# Designing a nanobody against LacA

The target is LacA from Lactococcus: MKTHKIVLTSMATLLIVSGTFLPSAKPEATTKTVSTYAGSTIMWSKNVVTFTYSGGSISKSSAIQNSGAIFPLNMSQKGIRKTQSSSSMQTYVGTYTGSGGIPTPWGNANLISQTRSLRTIIHGNGSYSGGWIN

Starting nanobody, numbered sequentially along the chain: QVKLEESGGGLVQAGRSLRLSCAASEHLNSNFLIGWFRQAPGKERESVAVINNRGDITSYADSVKGRFTISRDNAKKTLYLQMNSLKPEDTAVYYCAAVDLTFPFSHSWGQGTQVTVSS

The two are predicted to dock like this:
Amino acid sequence: MKTHKIVLTSMATLLIVSGTFLPSAKPEATTKTVSTYAGSTIMWSKNVVTFTYSGGSISKSSAIQNSGAIFPLNMSQKGIRKTQSSSSMQTYVGTYTGSGGIPTPWGNANLISQTRSLRTIIHGNGSYSGGWIN
Amino acid sequence: QVKLEESGGGLVQAGRSLRLSCAASEHLNSNFLIGWFRQAPGKERESVAVINNRGDITSYADSVKGRFTISRDNAKKTLYLQMNSLKPEDTAVYYCAAVDLTFPFSHSWGQGTQVTVSS
Repeated sequence: MKTHKIVLTSMATLLIVSGTFLPSAKPEATTKTVSTYAGSTIMWSKNVVTFTYSGGSISKSSAIQNSGAIFPLNMSQKGIRKTQSSSSMQTYVGTYTGSGGIPTPWGNANLISQTRSLRTIIHGNGSYSGGWIN
Repeated sequence: QVKLEESGGGLVQAGRSLRLSCAASEHLNSNFLIGWFRQAPGKERESVAVINNRGDITSYADSVKGRFTISRDNAKKTLYLQMNSLKPEDTAVYYCAAVDLTFPFSHSWGQGTQVTVSS
């Protein structure tokens, strides 16, 4: 029977389980990509978050934005950032500017725009949620 | 919140005209952009015509310029699309839409009205 440093002076070389080093109890990590979609077929915003989790903890994450609109609407992506982070929960906030107007030779008539923030919350158990912050 | 109902679609021969109507459940304030959209079988929904709140500034898809006219009657809460010189390519479900640009990008669609143009 080989003596190992892991069972260092421990009786866990232990006659009852001559065996062995038990497999690690560390849960396997999972990588998951989730989306928070807001809007409709004519104007929409989407946070796309990829994260790795195990045992109730998040070990890494990243995020990108995506958006779309049908003319004469427009949806610009203004950035997505992690705004809160703990071992079990992280929050991403994507910012989007939606606008509409009627183009003329002298510029857009009646241009209206509004900037909104879309939140995605990810958890160390693999769940997620999200929506407009307003 | 705003409910929209389209009417006036049907089957017509090429070269003829139709007028579509869209009734809104409430007055649309100046922060709404409204218009007509259409979806042909197997294609994505596309814009046809849009109009500002006052009714004096319009924009049209190139494929309908000179043939279609968008208008509105704010007292009746109604949007119109006059479609002249119809072509088989105009066959689609036509939708009106209202977009509230001051709220969380809320959108209202009607249920659509079918326009079929036979050759």

Every structure and outcome here is computed, and no binding has been measured.

## The binder's CDR3 and CDR2 loops

Problem: What is the predicted net effect on binding of the CDR3 swap F103W?

Solution: No net effect. Neither design has a reliable pose, so contacts cannot explain the result. The starting sequence stays.

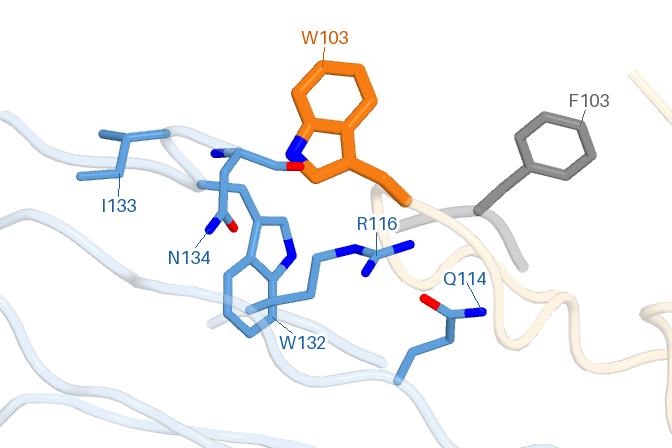
F103W near target R116 and W132, with the old side chain gray, the new one orange and target residues blue. Only one of the repeated predictions is pictured each time, with dashes for its possible hydrogen bonds; only those that persist from model to model count as bonds in the text.

Problem: Do V50I in CDR2 and F105W in CDR3 together strengthen predicted binding?

Solution: No, it stays about the same. Both side chains grow, but docking remains uncertain, and neither swap is kept.

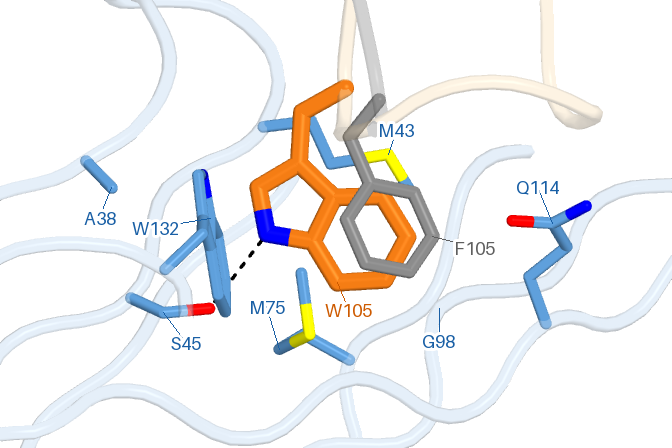
F105W near target M43, M75 and W132.

Problem: True or false: P104S in CDR3 would boost predicted affinity.

Solution: False; it stays level. Serine should loosen the loop, but no dependable pose emerges. Proline stays.

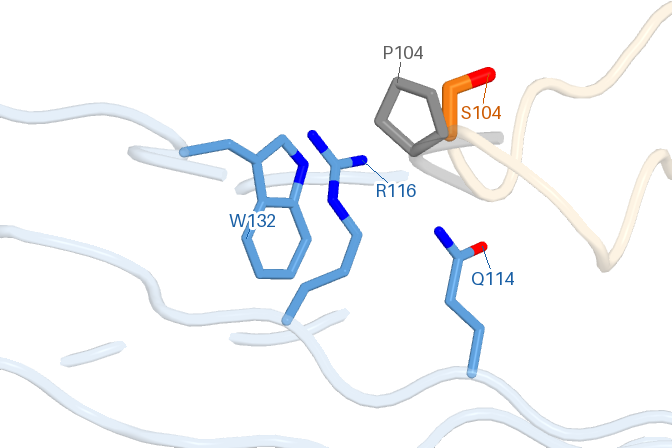
P104S near target Q114, R116 and W132.

Problem: Would the CDR3 swaps L101F and H107Q make predicted binding worse or better?

Solution: Better, and a credible pose appears. Binder F101 packs against target M43, L73, G98, S99 and I112, and its backbone hydrogen-bonds to target R116. Binder Q107 touches target G39 and M43, hydrogen-bonding to S40 and the backbones of S40 and M43. A ring plausibly suits the greasy patch and an amide the exposed backbone, though their effects cannot be separated. Both carry forward.

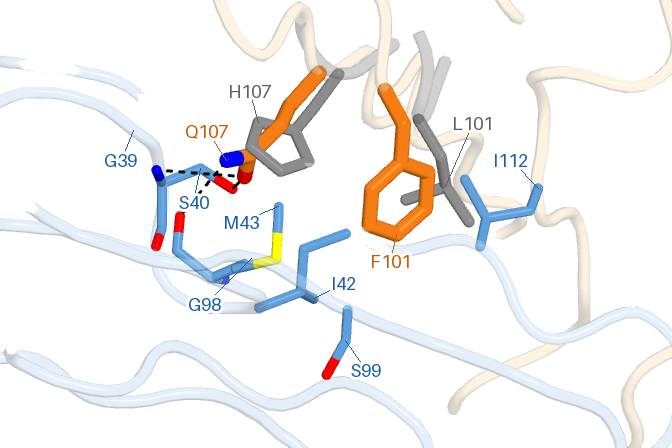
L101F and H107Q with target S40, M43, G98 and I112.

Problem: How does I57M in CDR2 change predicted binding relative to the best design so far?

Solution: Hardly at all. Isoleucine touches target I102 and A109; methionine keeps only A109, while binder L33 gains target G100. The changes may offset each other. I57 stays.

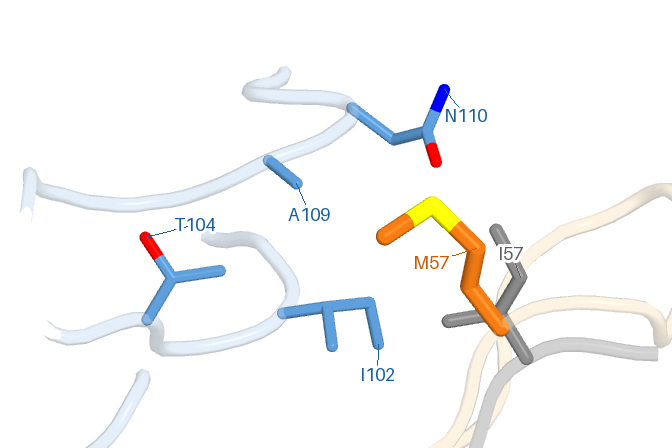
I57M near target I102 and A109.

Problem: Do F103K and Q107S in CDR3 strengthen modelled binding?

Solution: No, it weakens. Binder position 103 only grazes the target before and after. The short serine at 107 loses glutamine's hydrogen bonds, a likely but unproven cause, and binder V99 leaves target L73. Both swaps are dropped.

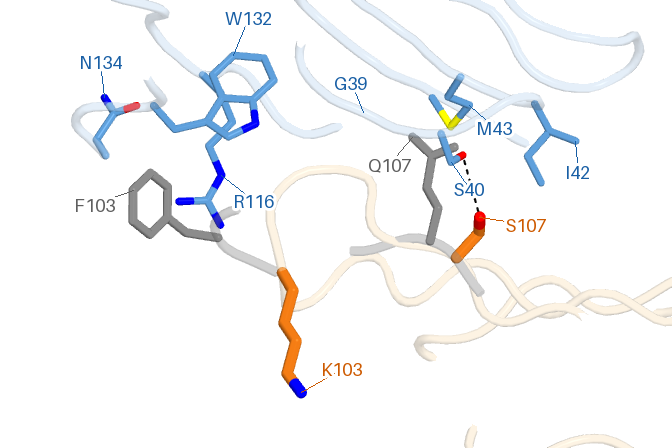
Q107S and F103K with target S40, M43 and R116.

Problem: True or false: L33M in CDR1 with F105D in CDR3 would raise predicted affinity.

Solution: False; it falls, and the pose becomes unreliable. Binder L33 had rested on target L73 and I102, and binder F105 among target M43, M75, G98, Q114, R116 and W132. Burying a charge there is probably costly, although L33M may contribute. Neither is kept.

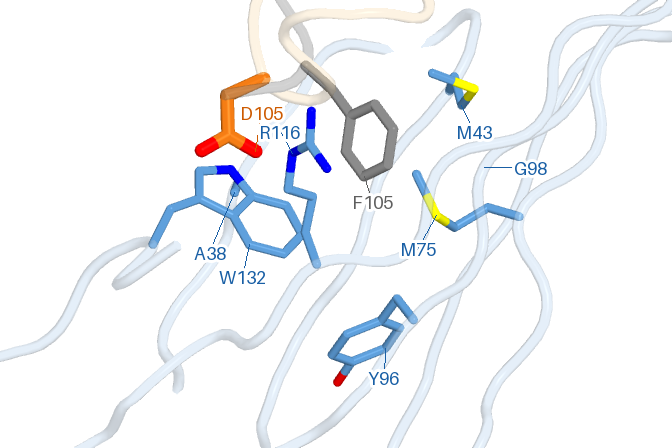
F105D overlaid on the earlier pose, near target M43, M75 and W132.

Problem: Would F103R in CDR3 make predicted binding worse or better?

Solution: Neither. Phenylalanine only brushes target R116, and arginine makes no lasting contact. Some contacts elsewhere shift or vanish, and F103 stays. This tolerance of positive charge suggests that Q107S caused the earlier loss with F103K.

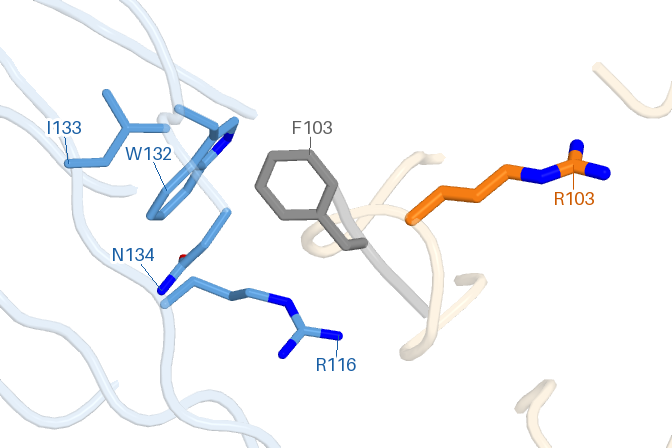
F103R near target R116 and W132.

Problem: What is the expected net effect on binding of V99R in CDR3?

Solution: A large loss. Valine packs against target L73, whereas arginine leaves no trustworthy pose. A long, charged side chain probably cannot fit this nonpolar spot. V99 stays.

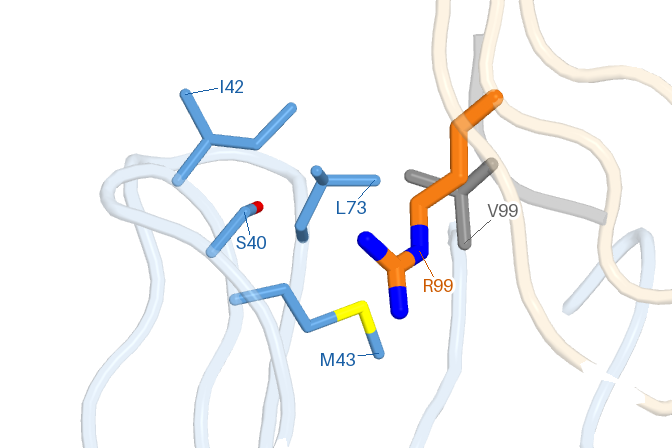
V99R near target I42, M43 and L73.

## The binder's loops against the target's strands

Problem: Does N52I in CDR2 strengthen predicted binding?

Solution: Yes. Asparagine's hydrogen bond to target N110 gives way to packing against target G101, L111 and I112. Binder I57 gains target L111 and binder V99 gains target M43, while some other contacts lapse. Covering nonpolar surface apparently outweighs the lost bond. I52 joins the best design so far.

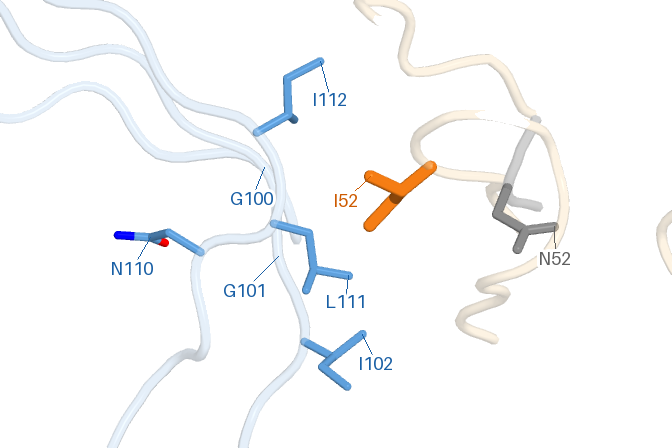
N52I with target G101, N110, L111 and I112.

Problem: True or false: S30Y in CDR1 with F105L in CDR3 would boost modelled affinity.

Solution: False; it drops sharply. Serine only skims target I112, and tyrosine finds no steady partner. Leucine retains just target M43 from the ring's broad site, and binder F101 loses its bond to target R116. The missing ring is the likelier cause, though it is not isolated. Both are discarded.

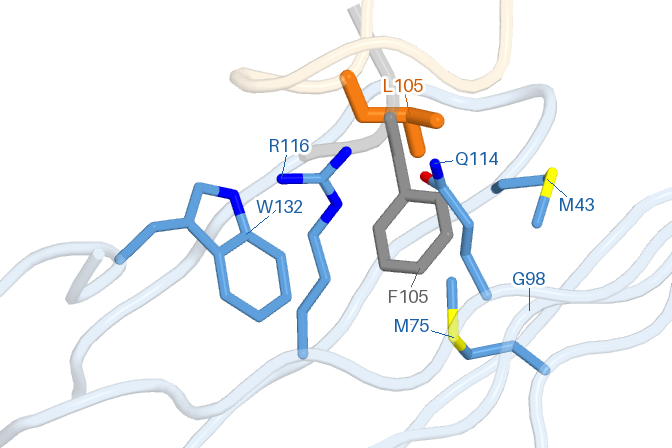
F105L near target M43, M75 and W132.

Problem: Would A97P and F101S in CDR3 make predicted binding worse or better?

Solution: Much worse, and the pose shifts. Proline loosens alanine's contact with target I42. Serine gives up phenylalanine's packing and backbone bond, merely grazing target I112. Either a lost anchor or a distorted loop base could be responsible. Neither swap stays.

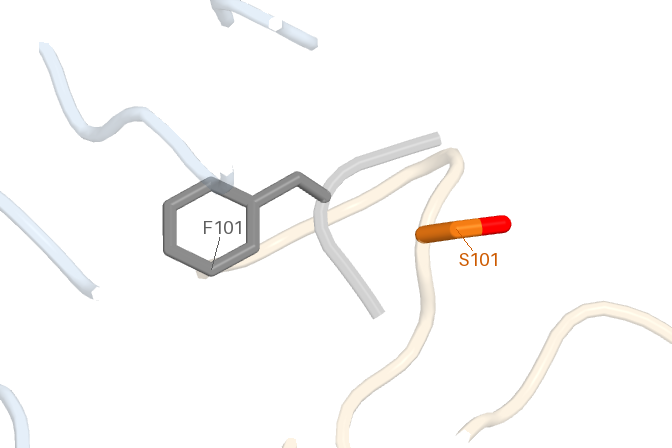
F101S, with the old binder overlaid on the new pose and no target residue close enough to draw.

Problem: What is the predicted net effect on binding of L33N in CDR1 with I52E in CDR2?

Solution: A large loss, leaving no convincing pose. Binder L33 had covered target L73, and binder I52 target G101, L111 and I112. Polar replacements probably shed water there without compensation, though their shares are unknown. Both are rejected.

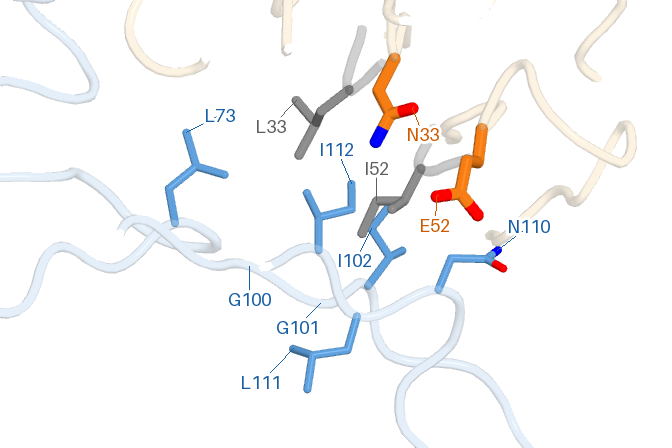
I52E and L33N near target L73, L111 and I112.

Problem: Does T102G in CDR3 strengthen computed binding?

Solution: Yes. Threonine's backbone hydrogen-bonds to target R116, which glycine only brushes, so contacts do not explain the gain. Glycine's flexibility may help the loop settle. G102 carries forward.

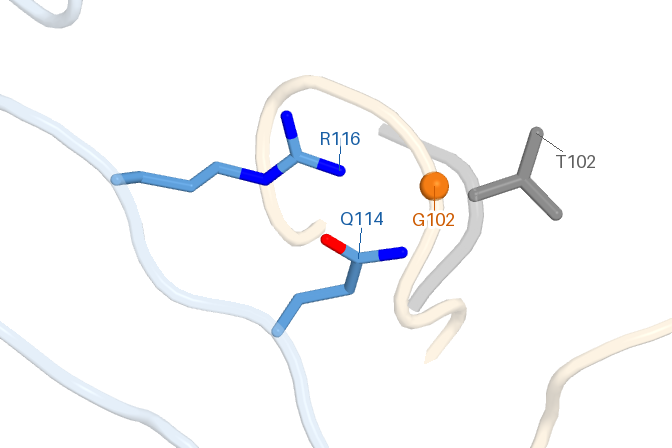
T102G near target Q114 and R116.

## The rim and center of the interface

Problem: True or false: T58A in CDR2 would raise predicted affinity.

Solution: False; it goes down. Neither residue steadily touches the target, but binder F101 loses target S113. The effect seems indirect, perhaps because threonine supports the local strand. T58 stays.

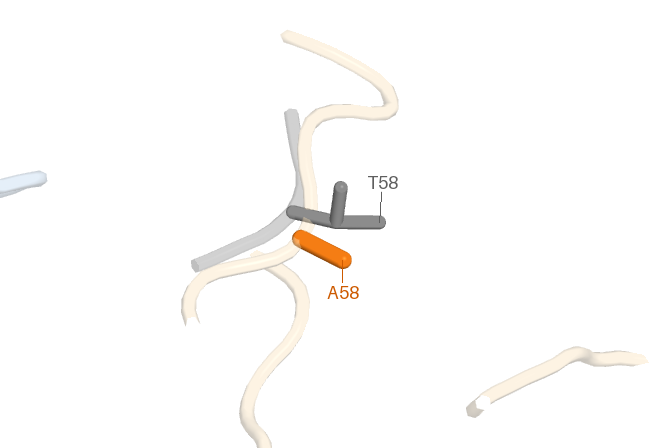
T58A, with no target residue close enough to draw.

Problem: Would D56G in CDR2 make modelled binding worse or better?

Solution: Neither. Both residues lack a steady target contact, so removing the charge apparently matters little. D56 stays.

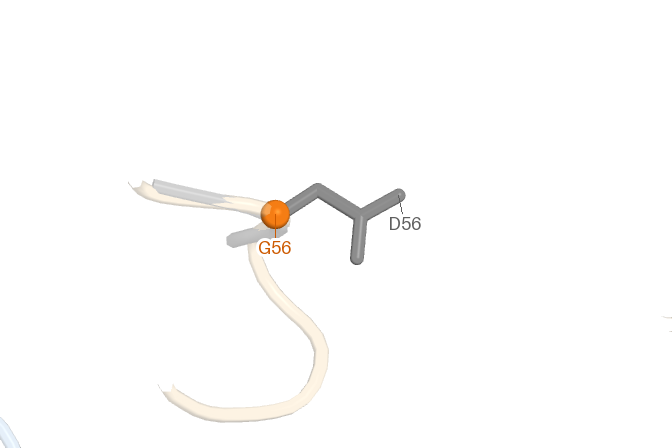
D56G, with no target residue near enough to show.

Problem: What is the expected net effect on binding of F105I in CDR3?

Solution: A large loss. Isoleucine keeps target M43 but loses M75, G98, Q114, R116 and W132, and binder I52 slips off its patch. This lone swap suggests that hydrophobicity is insufficient without the ring's reach and flat shape. F105 stays.

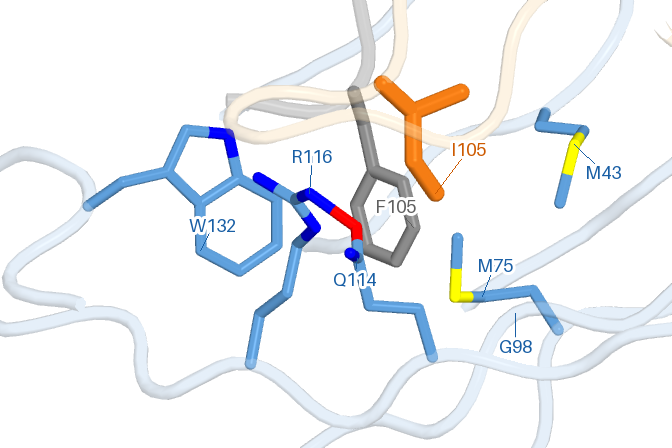
F105I near target M43, M75 and W132.

Problem: Does V50P in CDR2 strengthen predicted binding?

Solution: No, it weakens. Both residues pack against target P72. Binder R54 gains a hydrogen bond to target L111's backbone, while binder F101 loses target S113. Contacts explain little here; proline may disturb the binder's strand. V50 stays.

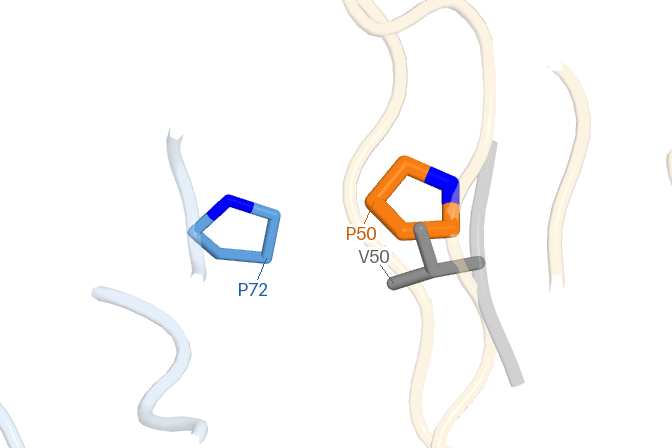
V50P beside target P72.

## What the target wants

The best design overall carries N52I, L101F, T102G and H107Q. Its predicted binding is far better than the start's, with moderate confidence in the interface.

Final sequence: QVKLEESGGGLVQAGRSLRLSCAASEHLNSNFLIGWFRQAPGKERESVAVIINRGDITSYADSVKGRFTISRDNAKKTLYLQMNSLKPEDTAVYYCAAVDFGFPFSQSWGQGTQVTVSS

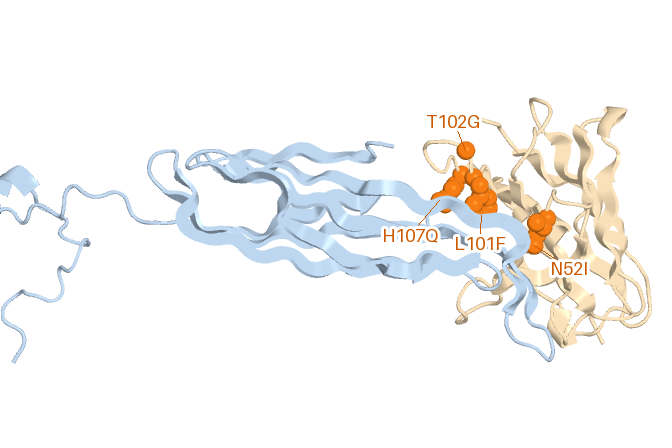
The final complex, with the target pale blue, the binder pale orange and changed side chains as orange spheres.

The predictions favor aromatic rings at binder positions 101 and 105, the first against target M43, L73 and I112, the second among target M43, M75 and W132. The evidence is firmest for F105. They also favor nonpolar side chains nearby: binder I52 on target L111 and I112, binder V99 on target I42 and M43, and probably binder L33 on target L73.

Binder position 107 appears to need a polar group long enough to reach target S40 and the neighboring backbone, as glutamine does. Glycine is preferred to threonine at binder position 102, and T58 is worth keeping despite its lack of contact. Binder positions 56, 57 and 103 tolerate the lone swaps tried.

The predictions argue against charges on the nonpolar patches, smaller replacements for the two central rings, and proline at binder position 50.